Designing a minibinder against rabbit gastrotropin

The binder covers the helical cap of gastrotropin and reaches into the adjoining cavity, whose strands are lined with aromatic, aliphatic and some polar side chains.

Target sequence: AFTGKFEMESEKNYDEFMKLLGLPSDVVEKSRNIKIVTEIKQDGQDFTWSHHYSGGQIMTNKFTIGKESEIQTFGGKKFKAVVNMEGGKVVANFPNYQHTSEIKGDKLVEVSSIGGVTYERVSKRLA

Starting binder, 65 residues: GEEESEEEVKRRIIFINNAIDFMEFMGFSPDLIRILKVQIRAYRKGYSKKEIKRILRAEAKAMNN

Structure prediction before any mutation:
């Protein structure tokens, strides 16, 4: 199950991902040291997926596997997504990108493919 | 050439906008999301690539101070 609290310990291709978005290298470097904590509560097909940011901000989103769900953004704008489960992986497909999340051992592994760049985040379980 | 056509700028705006949605889903920091939103606004206003880089650098200075 995905239920747990996870803190990012490593990532791959962050610089390439930001560069693909058109960010100058000095801007990318200034943004590198982001500490991300992800808290997940899974109840069957229902997920509560929260992100904790430095400074105490928390963004919480809820979705149900297979159903269109509303994803909250900073500033009050929302977008809609369908999140599925495939082979034990949480899968979200959007125009231009694909995201998967899975539990490998006691770690949360998130992989995203955008424009030919594959970004990976590995988070260790805190609880 | 180096200056993007209107069609290329439109595609870039869509690409970045979609990336923001994805990055919100992935829990990227609000500061980084704000920088990307500034970038989109600059593209919509017709700033050159050089000016956009200058604008983004100014925003990044505010982010880490």
């Amino acid at each position: 199950a995905f239920t747990g609290k996870f803190e990012m310990e490593s990532e791959k291709n962050y610089d390439e991902f930001m560069k693909l978005l058109g960010l100058p290298s000095d801007v990318v470097e200034k943004s590198r040291n982001i500490k991300i904590v992800t808290e997940i509560k899974q109840d069957g097909q229902d997920f509560t997926w929260s992100h904790h940011y430095s400074g105490g901000q928390i963004m919480t989103n809820k979705f149900t596997i297979g159903k269109e769900s509303e994803i909250q953004t900073f500033g009050g704008k929302k977008f809609k997504a369908v999140v599925n489960m495939e082979g034990g992986k949480v899968v979200a497909n959007f125009p231009n990108y694909q995201h998967t999340s899975e539990i490998k051992g006691d770690k949360l592994v998130e992989v995203s493919s955008i424009g030919g760049v594959t970004y990976e985040r590995v988070s260790k379980r805190l609880a | 050439g180096e200056e993007e056509s209107e069609e290329e700028v439109k595609r870039r705006i869509i690409f970045i906008n979609n990336a923001i949605d994805f990055m919100e889903f992935m829990g990227f920091s609000p500061d980084l999301i704000r920088i990307l939103k500034v970038q989109i606004r600059a593209y919509r206003k017709g700033y050159s690539k050089k000016e956009i880089k200058r604008i983004l650098r100014a925003e990044a200075k505010a982010m880490n101070n």

The binder's first helix inserts F22, F25 and M26 among the target's strands, while its second and third helices lie against the cap. All structures and binding effects here are computed from modelled interfaces, not measured. Each trial modifies the parent, the best design so far. Target residues are labelled as such; the rest are the binder's.

Trial 1. F15L shrinks a ring lying against target L20, L21 and I114, and N18D charges a residue hydrogen-bonded to target N96. Predicted affinity holds level, and the parent stays. L15 shifts toward target N96 and Y97 while D18 keeps the bond, so new contacts may offset lost ones.

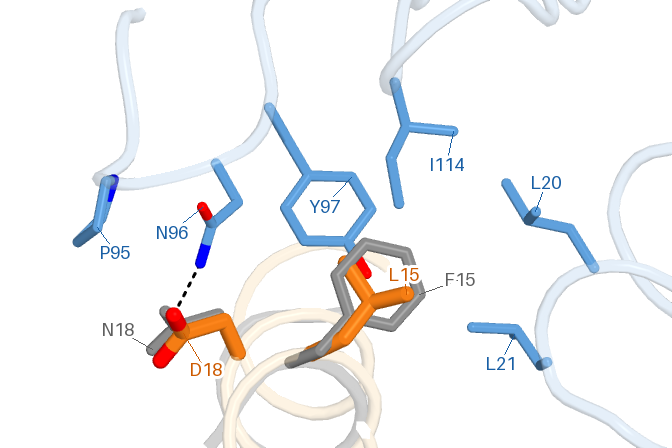
F15L and N18D near target L20, L21, N96 and Y97, with old side chains gray, new ones orange and target residues blue. In every panel, a dashed line is a polar contact in that particular model; the description keeps to bonds found in a majority of the models.

Trial 2. A19W, L32W and K53L alter residues facing the cap, which respectively graze target L21, contact target M18 and rest on target P24. Predicted affinity falls. No reliable placement emerges for this variant, so crowding by two tryptophans is only a guess.

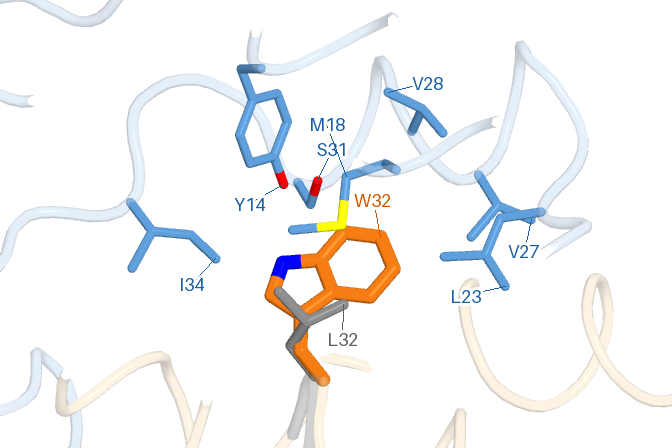
L32W beside target M18, L23 and V27.

Trial 3. N18D, at the bond to target N96, accompanies M26A, which trims a side chain reaching target H99, E110 and Y119. Predicted affinity is essentially unchanged. D18 loses its hydrogen bond, but A26 still touches target H99 and bonds through its backbone to target R121, suggesting that methionine's length is dispensable.

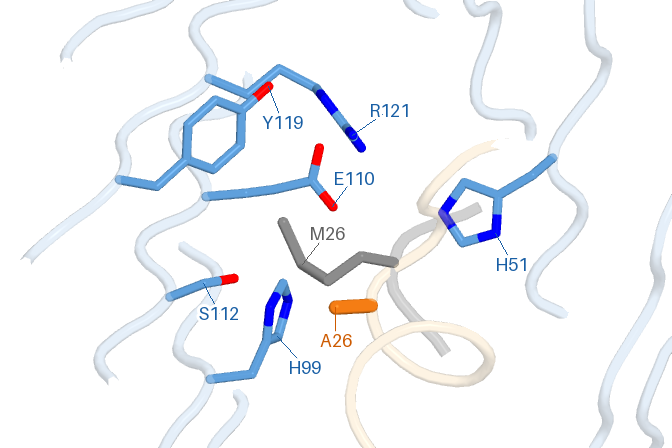
M26A among target H99, E110, Y119 and R121.

Trial 4. F22G removes a ring from target F17, Y97, S112 and I114; K37R changes a residue brushing target F74, and L56M one on target P24. Predicted affinity rises, and this becomes the parent. G22 and R37 make only glancing contacts, M56 stays on target P24, and M23 gains target Y97. Removing the ring may let the helix settle differently, but no substitution can be credited alone.

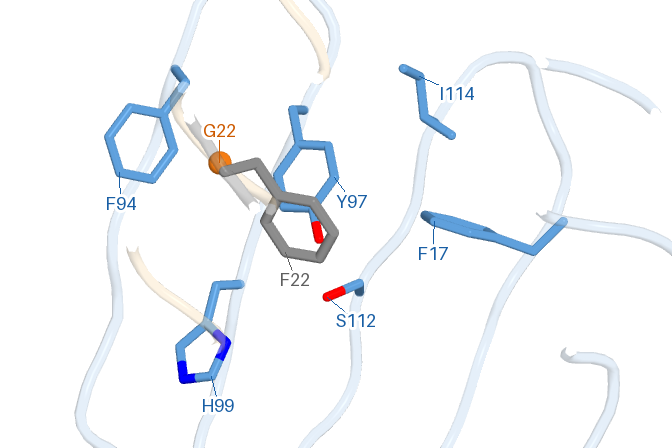
F22G amid target F17, F94, Y97 and I114.

Trial 5. G22F restores the ring where glycine skims target F94 and Y97, S29N replaces a serine bonded to the backbone of target S31, and N65Y enlarges the free terminus. There is no clear change in predicted affinity. F22 refills its aromatic site and Y65 reaches target K30 and S31, but contacts lost by M23, F25 and residue 29 may cancel these gains.

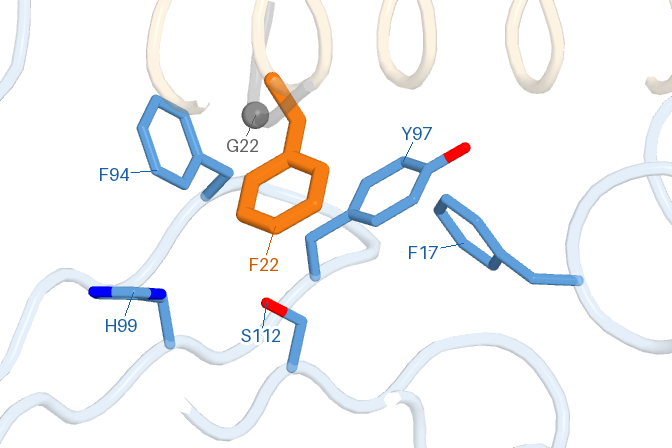
G22F facing target F17, F94, Y97 and H99.

Trial 6. G22F returns near target F94 and Y97, with E3H, outside the interface, and R12M, at an arginine bonded to the backbone of target L20 and L21. Predicted affinity stays about where it was. F22 packs extensively, whereas H3 and M12 make no lasting contact. The arginine's bonds seem expendable, at least with the ring present.

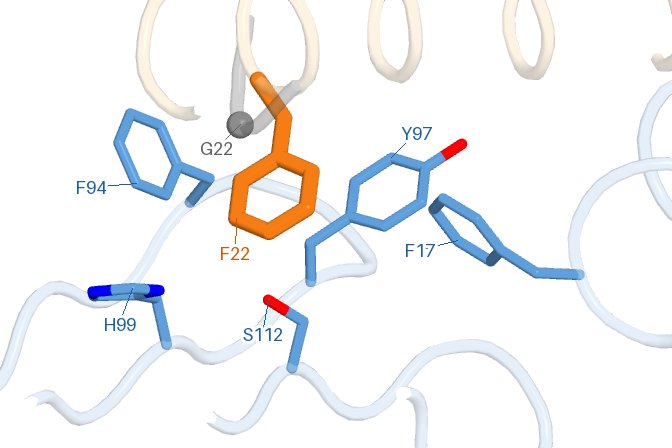
G22F with target F94, Y97, H99 and S112.

Trial 7. G27P stiffens a loop residue whose backbone bonds to target Y53, A60M enlarges one on target V27, and K50R lies off the interface. The result is a fall in predicted affinity. P27 keeps the bond and adds target M59, while M60 adds target K30 and S31. These gains do not explain the loss; proline may strain the turn.

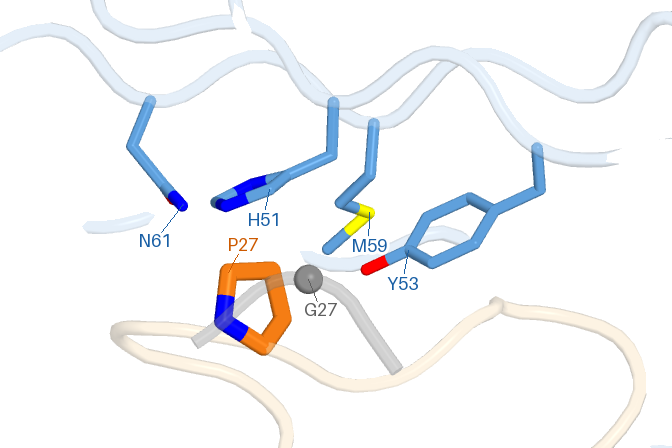
G27P near target Y53 and M59.

Trial 8. N18V replaces an asparagine resting on target P95, and N64Q lengthens one just reaching target K30. Predicted affinity drops. Both new residues touch the target only lightly. A branched, nonpolar valine may be a poor match for a helical position beside this partly polar target loop.

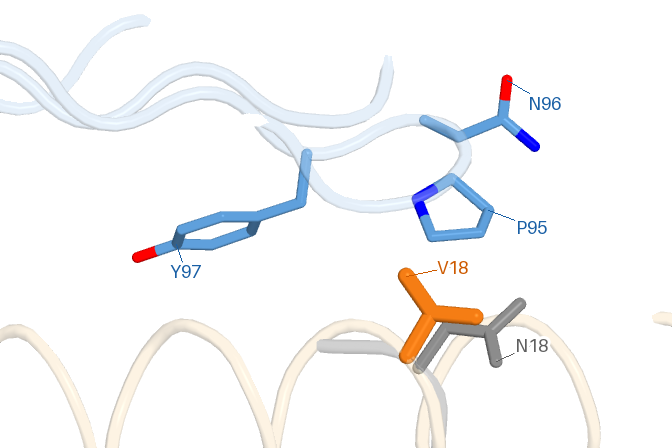
N18V beside target P95, N96 and Y97.

Trial 9. F25T removes the ring enclosed by target F63, I71, V83, A92, F94 and H99, while D21L and M63T change residues on target F79 and K30, respectively. Predicted affinity falls. The leucine keeps its partner, T63 disengages, and T25 makes only a backbone hydrogen bond to target H51. Emptying the hydrophobic pocket is the likeliest cost.

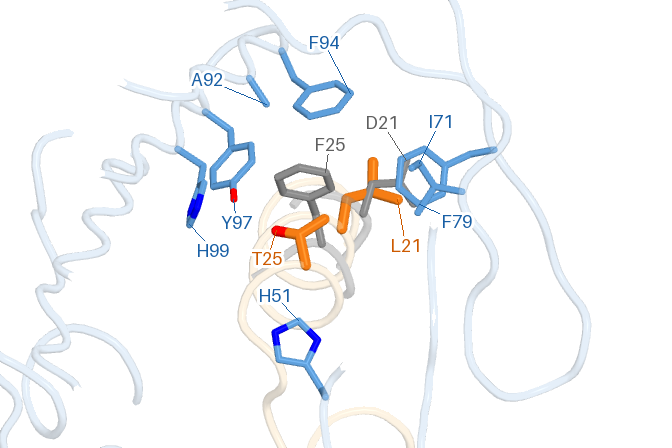
F25T and D21L among target H51, I71, F79 and F94.

Trial 10. F25Y adds a hydroxyl within that pocket, and N18D changes the residue on target P95. The variant roughly matches the parent in predicted affinity. Y25 retains every pocket partner except target F63, and D18 adds a bond to target N96. The pocket apparently accepts either aromatic ring.

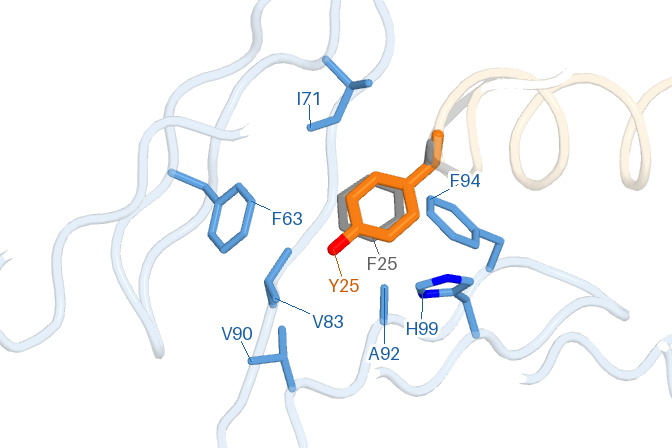
F25Y amid target F63, I71, V83 and F94.

Trial 11. N18I alters the contact with target P95, and R57M replaces an arginine that lies on target P24 and forms a salt bridge with target D26. Predicted affinity declines. M57 keeps both neighbours without the charge pairing, and I18 merely skims the target. Either the missing bridge or another branched hydrophobe at 18 could be responsible.

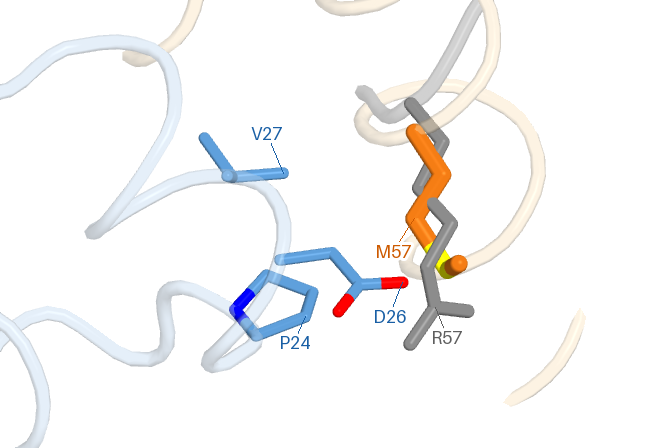
R57M next to target P24 and D26.

Trial 12. N18D, on target P95, is paired with Q39A, which removes an amide bonded to the backbone of target L21. Predicted affinity goes down. D18 again bonds to target N96, while A39 has no stable partner. Since N18D appeared in three neutral variants, losing the glutamine is the more probable cause.

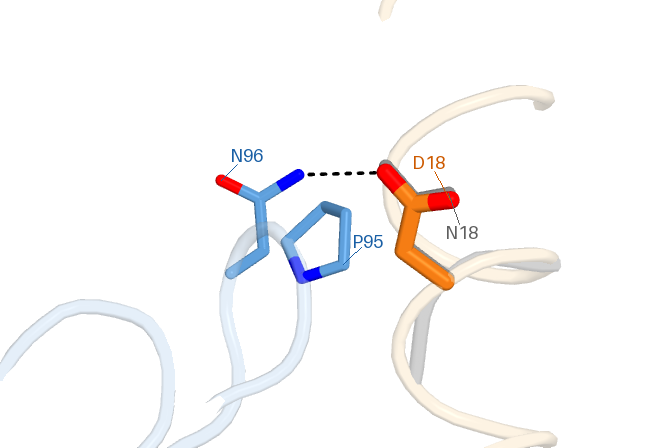
N18D beside target P95 and N96.

Trial 13. S29H replaces the serine bonded to the backbone of target S31, and L36E charges a position against target L21 and L23. Predicted affinity hardly moves. H29 finds target I34 and Y53, and E36 keeps both leucine contacts, perhaps using its methylenes while the carboxylate points toward solvent.

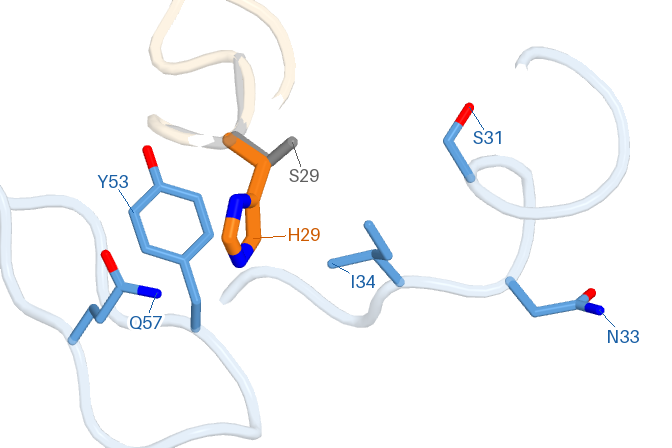
S29H near target S31, I34 and Y53.

Trial 14. E24T shortens a residue touching target T73 and bonded to the backbone of target F74; K53L and M56W change two residues on target P24. Here predicted affinity falls. T24 bonds to target T73 and W56 spreads across target G22, L23 and P24, but L53 mostly withdraws. Bulk against the cap or loss of the lysine may be unfavorable, echoing trial 2.

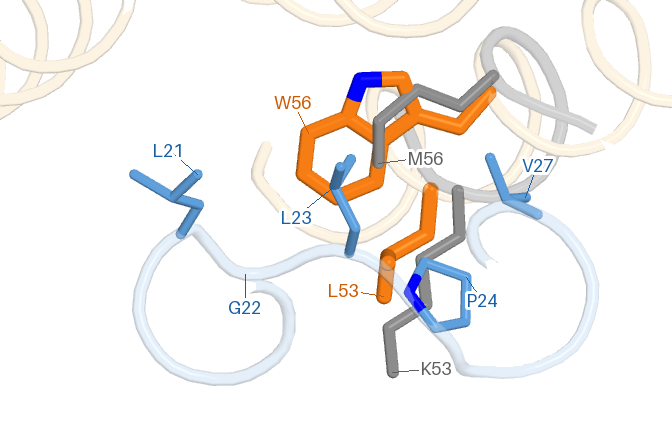
M56W and K53L by target G22, L23 and P24.

Trial 15. F25Y revisits the hydrophobic pocket, alongside A60M, on target V27, and N65Q at the unengaged terminus. Predicted affinity is about the same. Y25 sits as before, M60 moves to target K30 and S31, and Q65 remains free. Tolerance of A60M here points toward proline as the liability in trial 7.

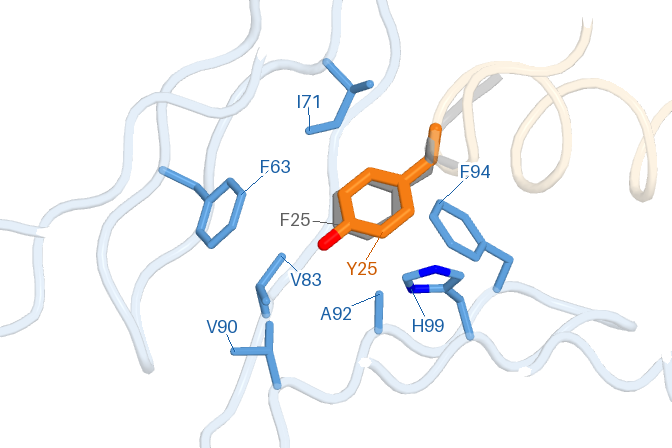
F25Y with target I71, A92, F94 and H99.

Trial 16. F15L changes a residue on target L20 and I114, G22F one skimming target F94 and Y97, and P30L one against target Y53 and F74. The combination leaves predicted affinity level. L15 retains only target L20, L30 keeps both partners, and F22 packs again. Three neutral returns of this ring suggest that glycine alone does not account for trial 4.

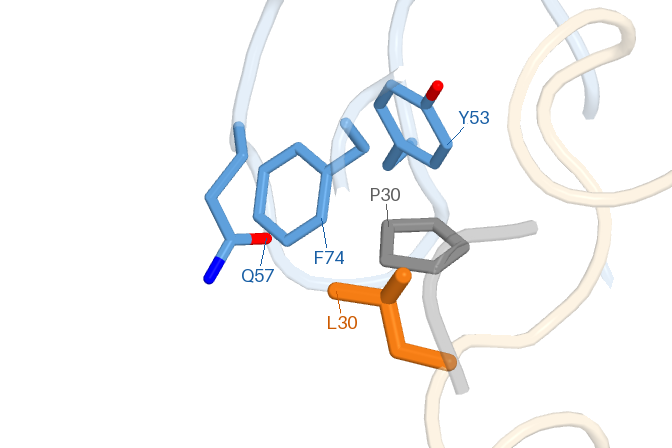
P30L between target Y53, Q57 and F74.

Trial 17. Q39M replaces the amide bonded to the backbone of target L21, and R57F the arginine paired with target D26. Predicted affinity falls. M39 only brushes the cap, and F57 meets the aspartate without balancing its charge. Together with trials 11 and 12, this suggests that nonpolar contact cannot replace these polar links.

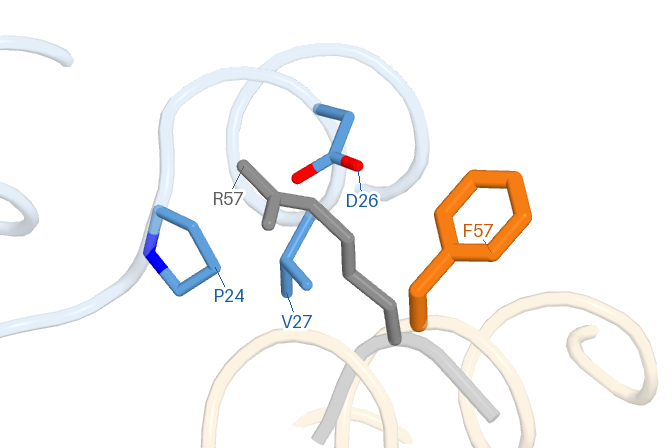
R57F near target P24, D26 and V27.

Trial 18. M26A cuts back the side chain on target H99, E110, Y119 and R121, and K61R changes a residue grazing target K30. Predicted affinity rises slightly, and both substitutions enter the parent. A26 keeps target H99 and its backbone bond to target R121; R61 remains peripheral. A small residue may suit this partly charged site, though trial 3 showed no benefit.

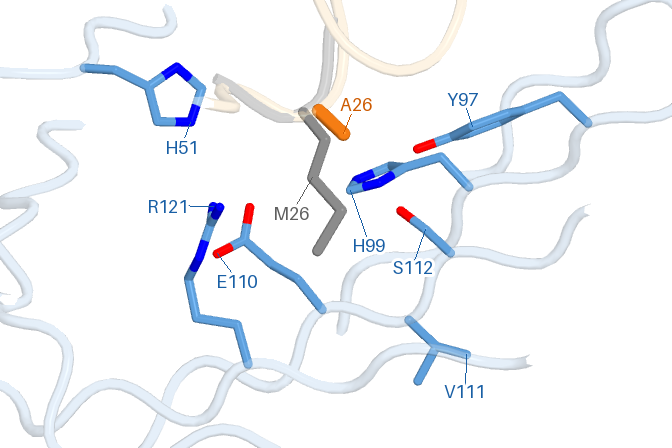
M26A facing target H51, H99, E110 and R121.

Trial 19. E24S shortens the glutamate contacting target T73 and the backbone of target F74, and N64S trims a residue on target K30. Predicted affinity rises, making this the parent. S24 bonds to target T73, S64 lightly touches target S54, and P30 and I33 gain target M59 and F74, respectively, although R37 approaches the like-charged target K77. Threonine made the same bond in the unfavorable trial 14, so closer seating of the second helix may matter as well.

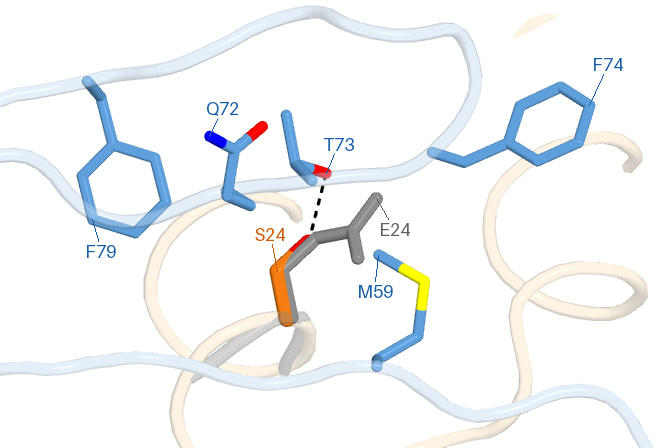
E24S beside target T73 and F74.

The best design is that of trial 19, carrying F22G, E24S, M26A, K37R, L56M, K61R and N64S. Its predicted affinity is far above the start's, with moderate confidence in the modelled interface.

Final sequence: GEEESEEEVKRRIIFINNAIDGMSFAGFSPDLIRILRVQIRAYRKGYSKKEIKRIMRAEARAMSN

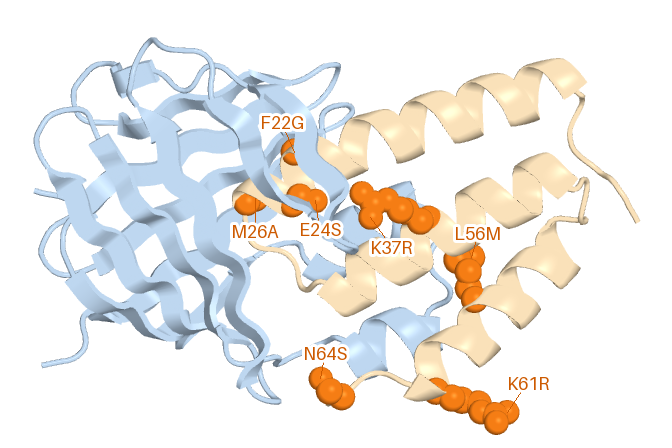
The final complex, with the target pale blue, the binder pale orange and side chains that differ from the start as orange spheres.

Inside the cavity, the predictions favor an aromatic ring at binder position 25, phenylalanine or tyrosine, flanked by small residues: serine at 24, alanine at 26 and glycine at 27, the last two bonding through their backbones. Position 22 needs no ring, and position 18 fares better with asparagine or aspartate than with branched hydrophobes.

Along the cap, they favor Q39 for its hydrogen bond to the backbone of target L21 and R57 for its salt bridge with target D26. M23, F28, L32 and M56 supply hydrophobic contact, although the first two were never varied. The changes to avoid are emptying the pocket at 25, proline at 27, tryptophans against the cap combined with loss of K53, and nonpolar replacements at 39 or 57. Because every trial combined substitutions, each of these preferences is an inference.